Researcher: An exposed phenylalanine sits on a loop at the binding site of our target, a bacterial 4Fe-4S ferredoxin-type domain-containing protein.

The target sequence is: MNATKVIAEENCSGCLLCALACSFFNQPDRVFNLSKSQIKVERIGGQNRFKISFKEDCIECGTCADYCHYGVLSYQALD

The starting minibinder, 86 residues long, is: SELEILIRELREEYERIKNIKDPKKAANAALKTLRKYAPLLKKFLKKEPSNPPVGFLIMMHADLIAKYGGKEEGQKLNDILYEIAQ

Folding the sequences together gives this model.
């Protein structure tokens, strides 16, 4: 069983590609809707810092990690 | 229709941009494209939130920006995506 882990939160650019991919590929109607994403990317401290969290309905599909180009997310086997 | 023209122009821009050899130039070109079309994208997504070709083309440009850009370009993409989703 695999899960998406936040392994380098400090590298996040805030680009939102992970959230877009989650909403677009995991909704039956392919909607552009950030509120439907199960991964949250929140700007903190008013700067280039972002906090990443997952909502309850995340299915651990790994799609968000596939689209992360900053090494923030990793899709890994659970130990 | 205006939507069909939008889709065609975004596809043409994507094809042009993906052939740019300099990564930073490619990322900034994709940012410029999304900025240019943001008001029109917002307009159509408000009317039809489920439009797979439009959604996919936004994702394709965003992927280029994130892949070839740095943190500065990623933050600019954040601003544009929130503008489009308004």
């Amino acid at each position: 069983m695999n899960a998406t882990k936040v392994i380098a939160e400090e590298n996040c650019s805030g680009c939102l590609l992970c959230a877009l991919a989650c909403s677009f590929f995991n909704q039956p109607d392919r909607v552009f809707n950030l509120s439907k994403s199960q991964i949250k990317v929140e700007r903190i401290g008013g700067q280039n810092r972002f906090k990443i969290s997952f909502k309850e309905d995340c299915i651990e599909c790994g799609t968000c990690a596939d689209y992360c180009h900053y090494g923030v997310l990793s899709y890994q086997a659970l130990d | 229709s205006e939507l069909e023209i939008l889709i065609r122009e975004l596809r043409e821009e994507y094809e042009r941009i993906k052939n740019i050899k300099d990564p930073k130039k490619a990322a900034n070109a994709a940012l410029k494209t999304l900025r240019k079309y943001a008001p029109l994208l917002k307009k159509f997504l408000k009317k039809e939130p489920s439009n797979p070709p439009v959604g996919f083309l936004i994702m394709m440009h965003a992927d280029l920006i994130a892949k070839y850009g740095g943190k500065e370009e990623g933050q600019k993409l954040n601003d544009i995506l929130y503008e489009i989703a308004q």

How do they meet?

Modeller: Mainly through the binder's third and fourth helices, which cover that residue, Phe32, and the target's Leu16 and Leu20. All structures here are predictions, and effects on binding are computed from them rather than measured.

Researcher: What does M59I+D63W+A66Y+A85F do?

Modeller: It is predicted to bind far more weakly. Originally, binder Met59 lies against target Leu20, Ala21, Phe25 and Tyr67, while binder Asp63 hydrogen-bonds to target His69. The variant has no reliable placement, so the cause is unclear. The starting design remains the template, the best so far, on which each trial builds.

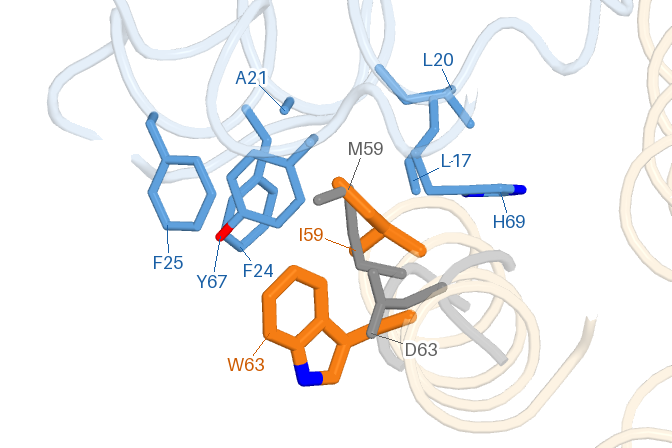
M59I and D63W near target Leu20, Tyr67 and His69, with old side chains gray, new ones orange and target residues blue. Dashes in these pictures mark polar contacts in a single prediction; the text follows the consensus of the predictions, so the two can differ.

Researcher: And L45F+N51T+A66F+G74F?

Modeller: The predicted effect is strongly negative, again without a dependable pose. Binder Ala66 sits against target Cys15 and His69, and binder Gly74 grazes the target's Ser13 to Cys15 loop. Rings may not fit there, though neither change is isolated.

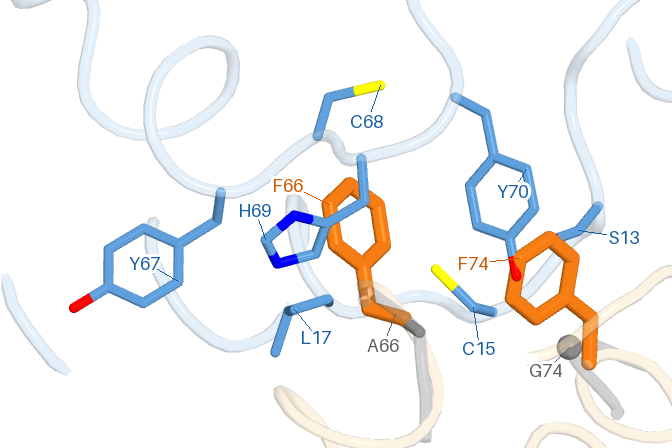
A66F and G74F, laid onto the earlier design's pose, near target Ser13, Cys15, His69 and Tyr70.

Researcher: What about P52E+A85W?

Modeller: This is expected to be a stronger binder, and it becomes the template. Binder Pro52 rests on target Arg30, whereas glutamate forms a salt bridge with it and touches target Phe24. Binder Ala85 hardly reaches target Phe32, but tryptophan covers both it and Leu20. Either charge pairing or nonpolar burial could help.

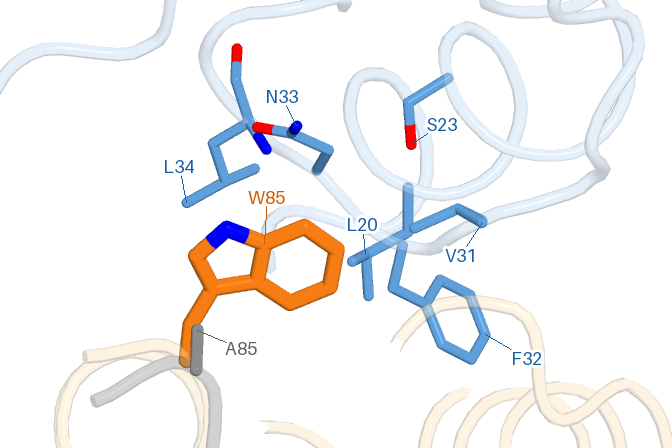
A85W beside target Leu20 and Phe32.

Researcher: How does V54F+K67Y+N78E+L81Y fare?

Modeller: It is predicted to weaken binding greatly. Replacing binder Asn78 trades a hydrogen bond to target Gly14's backbone for a salt bridge with target Arg43. Binder Tyr81 keeps leucine's contacts with target Leu16 and Leu20 and hydrogen-bonds to the backbone of Cys15. Those new bonds may not repay the cost of burying polar groups. Binder position 54 still lacks steady contact, and 67 still touches target His69.

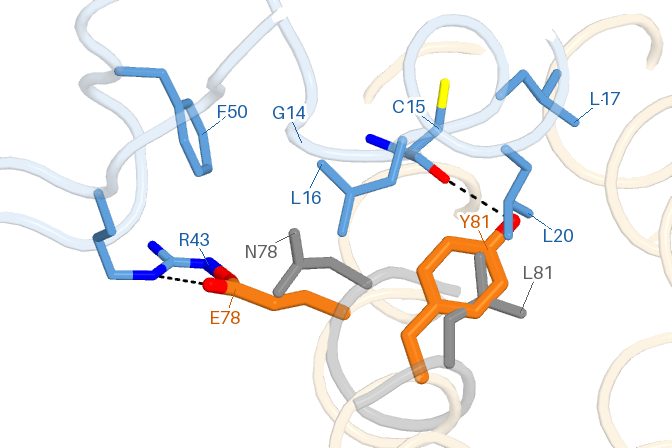
L81Y and N78E among target Gly14, Cys15, Leu16 and Arg43.

Researcher: And E52K+A66L?

Modeller: Expect a much weaker binder, with no trustworthy pose. Binder Lys52 would put a positive charge beside target Arg30, and binder Leu66 may crowd target Cys15 and His69.

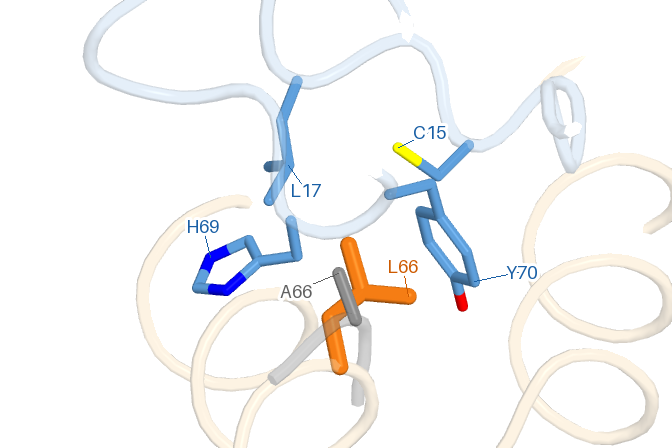
A66L near target Cys15, His69 and Tyr70.

Researcher: What happens with E52Q+A66F?

Modeller: It too is predicted to bind far more weakly and cannot be placed reliably. Glutamine brings no charge repulsion, so bulk at binder position 66 looks the likelier shared problem.

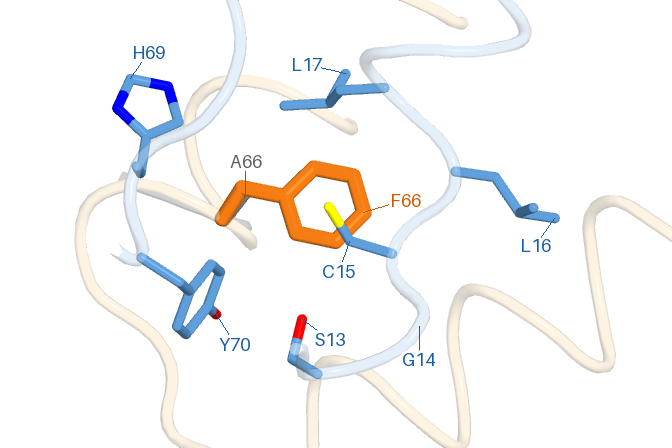
A66F, laid onto the earlier design's pose, beside target Cys15, His69 and Tyr70.

Researcher: And K71L+Y82F?

Modeller: The predicted effect is large and negative. Binder Lys71 hydrogen-bonds to target Glu10's backbone and touches Asn11 and Ser13, while leucine keeps only Ser13. Binder Phe82 retains tyrosine's contacts with target Leu16 and Leu34. That points toward the lysine, without clearing the lost hydroxyl.

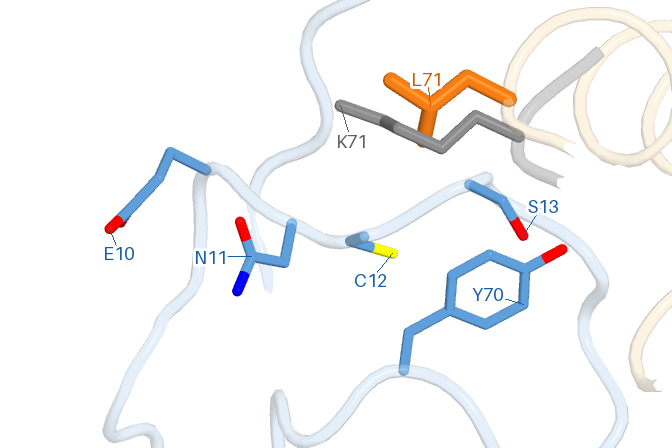
K71L beside target Glu10, Asn11 and Ser13.

Researcher: What of G55Y+D63S+K71Q+N78F?

Modeller: It is expected to be a much weaker binder. Binder Tyr55 reaches target Phe24 and Phe32, and binder Gln71 bonds to the target backbone at Asn11 instead of Glu10. Binder Ser63 and Phe78 lose the hydrogen bonds to target His69 and Gly14, respectively. Extra aromatic contact apparently does not compensate.

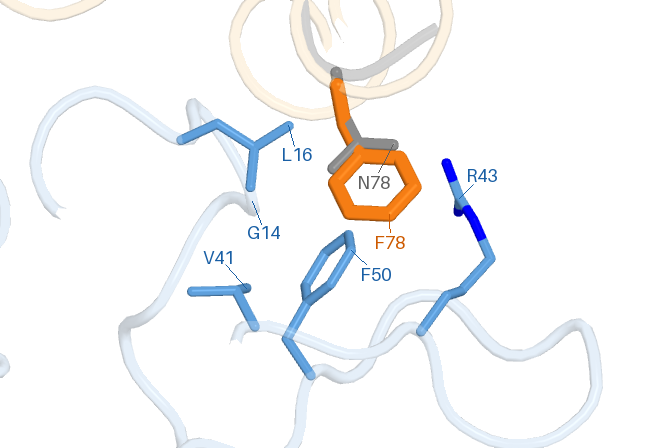
N78F among target Gly14, Leu16 and Phe50.

Researcher: How about F56V+Q75A+L81A+W85A?

Modeller: It is predicted to bind more tightly and becomes the template. Binder Val56 only brushes target Phe24, and binder Ala75 gives up hydrogen bonds to target Ser13 and Asn48. However, binder Ala81 still touches target Leu16 and Leu20, and binder Ala85 gains a backbone-to-backbone hydrogen bond with target Leu34. Smaller side chains may let this end settle closer.

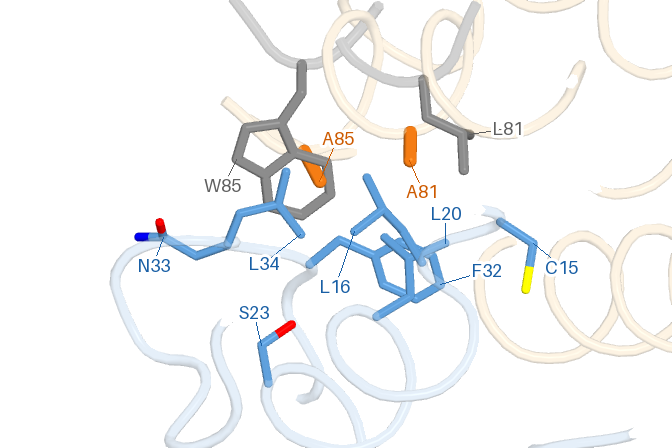
W85A and L81A near target Leu16, Leu20, Phe32 and Leu34.

Researcher: And G55Y+M59F?

Modeller: Binding is predicted to weaken sharply. Binder Tyr55 adds a hydrogen bond to target Leu20's backbone and packing that glycine lacks. Binder Phe59 gains target Leu17 but loses Phe32, and binder Ala81 leaves target Leu16. The rings may shift the helices.

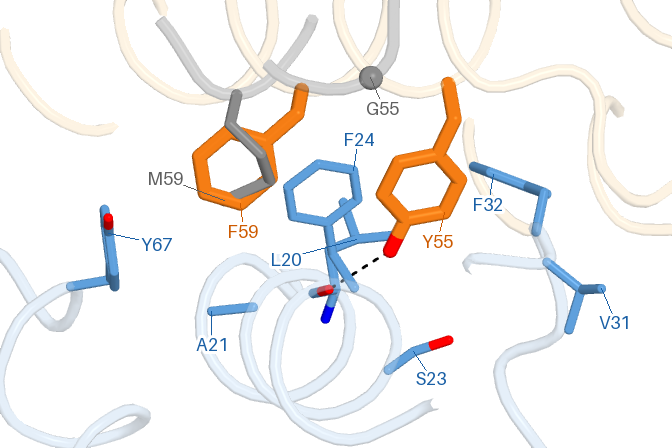
M59F and G55Y among target Leu20, Phe24, Phe32 and Tyr67.

Researcher: What does A66Y+A75S give?

Modeller: A strongly negative predicted effect, and no credible pose. Binder Ala75 has little target contact, whereas binder Ala66's backbone hydrogen-bonds to target Tyr70. That close approach probably leaves no room for tyrosine.

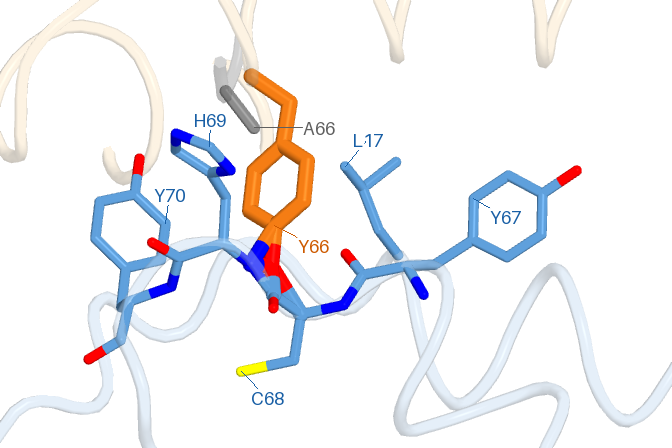
A66Y near target Leu17, His69 and Tyr70.

Researcher: And E52H+I58S+D63Q+Y82F?

Modeller: It is predicted to bind much more weakly. Binder His52 loses the salt bridge to target Arg30, binder Ser58 loses most of isoleucine's contact with target Phe32, and binder Gln63 touches target Tyr67 instead of bonding to His69. Binder Phe82 keeps the same neighbours. Several losses may add up.

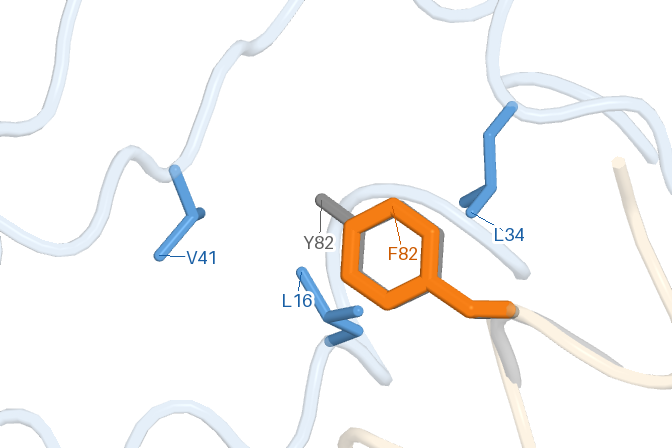
Y82F beside target Leu16 and Leu34.

Researcher: What about G74F+A85I?

Modeller: A far weaker binder is expected, and its placement is uncertain. Binder Gly74 lies near target Ser13 and Cys15, and binder Ala85 against target Phe32 and Leu34. Enlarging either could push the backbones apart.

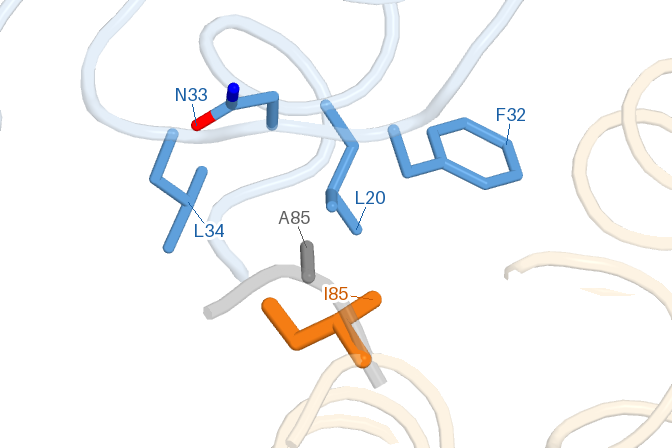
A85I near target Phe32 and Leu34.

Researcher: And L10V+E52V?

Modeller: Predicted binding is about unchanged, so the template stays. Binder position 10 has no steady target contact either way. Binder Val52 loses the salt bridge to target Arg30 and only grazes Phe24, suggesting that the bridge contributes little here.

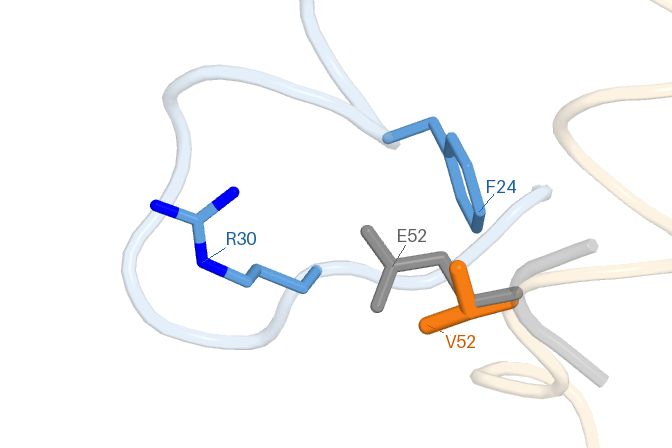
E52V beside target Phe24 and Arg30.

Researcher: How does M59L+A81Y do?

Modeller: It is predicted to weaken binding substantially. Binder Leu59 keeps target Phe32 but exchanges Leu20, Ala21 and Tyr67 for Phe24 and Phe25. Binder Tyr81 adds target Cys15, while binder Ala85 loses its bond to target Leu34. Leucine may lack methionine's reach, or tyrosine may wedge the helix outward.

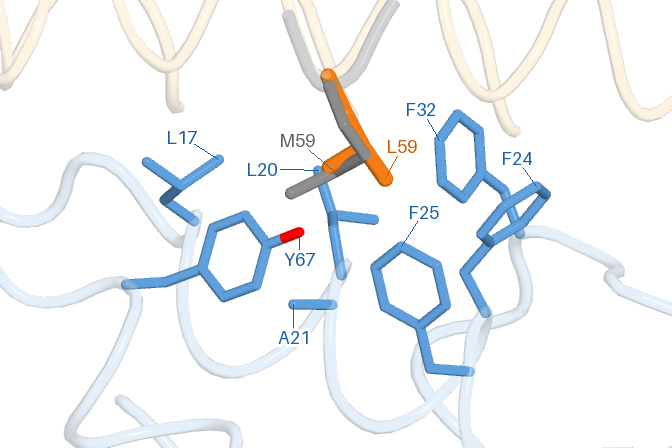
M59L among target Leu20, Ala21, Phe24, Phe25 and Tyr67.

Researcher: And V56F+A81M?

Modeller: The predicted effect is positive, and both changes are kept. Restored binder Phe56 lies against target Phe24 and Phe25, where valine only brushes Phe24. Binder Met81 adds target Phe32 to alanine's Leu16 and Leu20 contacts, and the backbone bond to target Leu34 survives. Flexible methionine may fill the space without wedging, though the two changes cannot be separated.

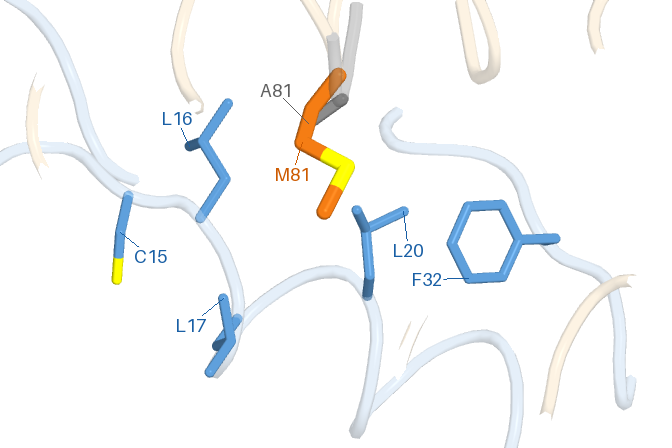
A81M among target Leu16, Leu20 and Phe32.

Researcher: Which design is best overall?

Modeller: That one, which is predicted to bind far more tightly than the start. Its net changes are P52E+Q75A+L81M.

Its sequence is: SELEILIRELREEYERIKNIKDPKKAANAALKTLRKYAPLLKKFLKKEPSNEPVGFLIMMHADLIAKYGGKEEGAKLNDIMYEIAQ

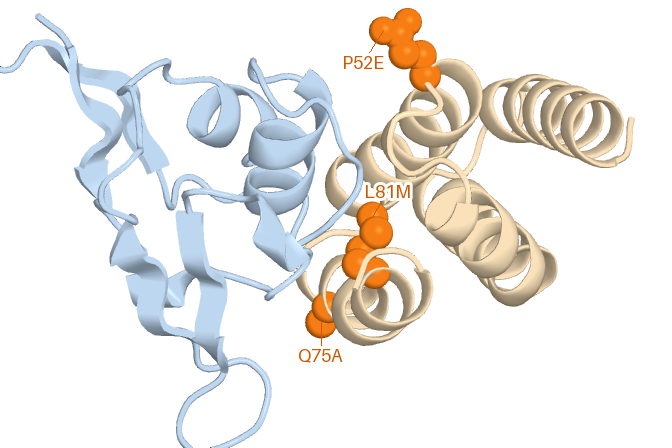
The final complex, target pale blue and binder pale orange, with side chains that differ from the start as orange spheres.

Researcher: What does this target want from a binder?

Modeller: The predictions favor nonpolar cover over the target's Leu16, Leu20, Phe24, Phe25 and Phe32. The binder supplies it with flexible methionines at 59 and 81, aromatic Phe56 and Tyr82, and Ile58. Around that patch, they favor hydrogen bonds from binder Asp63 to target His69, and from binder Lys71 and Asn78 to the target backbone at Glu10 and Gly14. Binder position 52 appears to accept glutamate or valine.

They also favor small residues where the binder comes close, at Ala66 and Gly74, and at Ala85 in the final arrangement. They argue against bulk at 66 or 74, tyrosine at 55 or 81, and replacing Met59 or those hydrogen-bonding side chains. Since every trial combines changes, each of these preferences is an inference.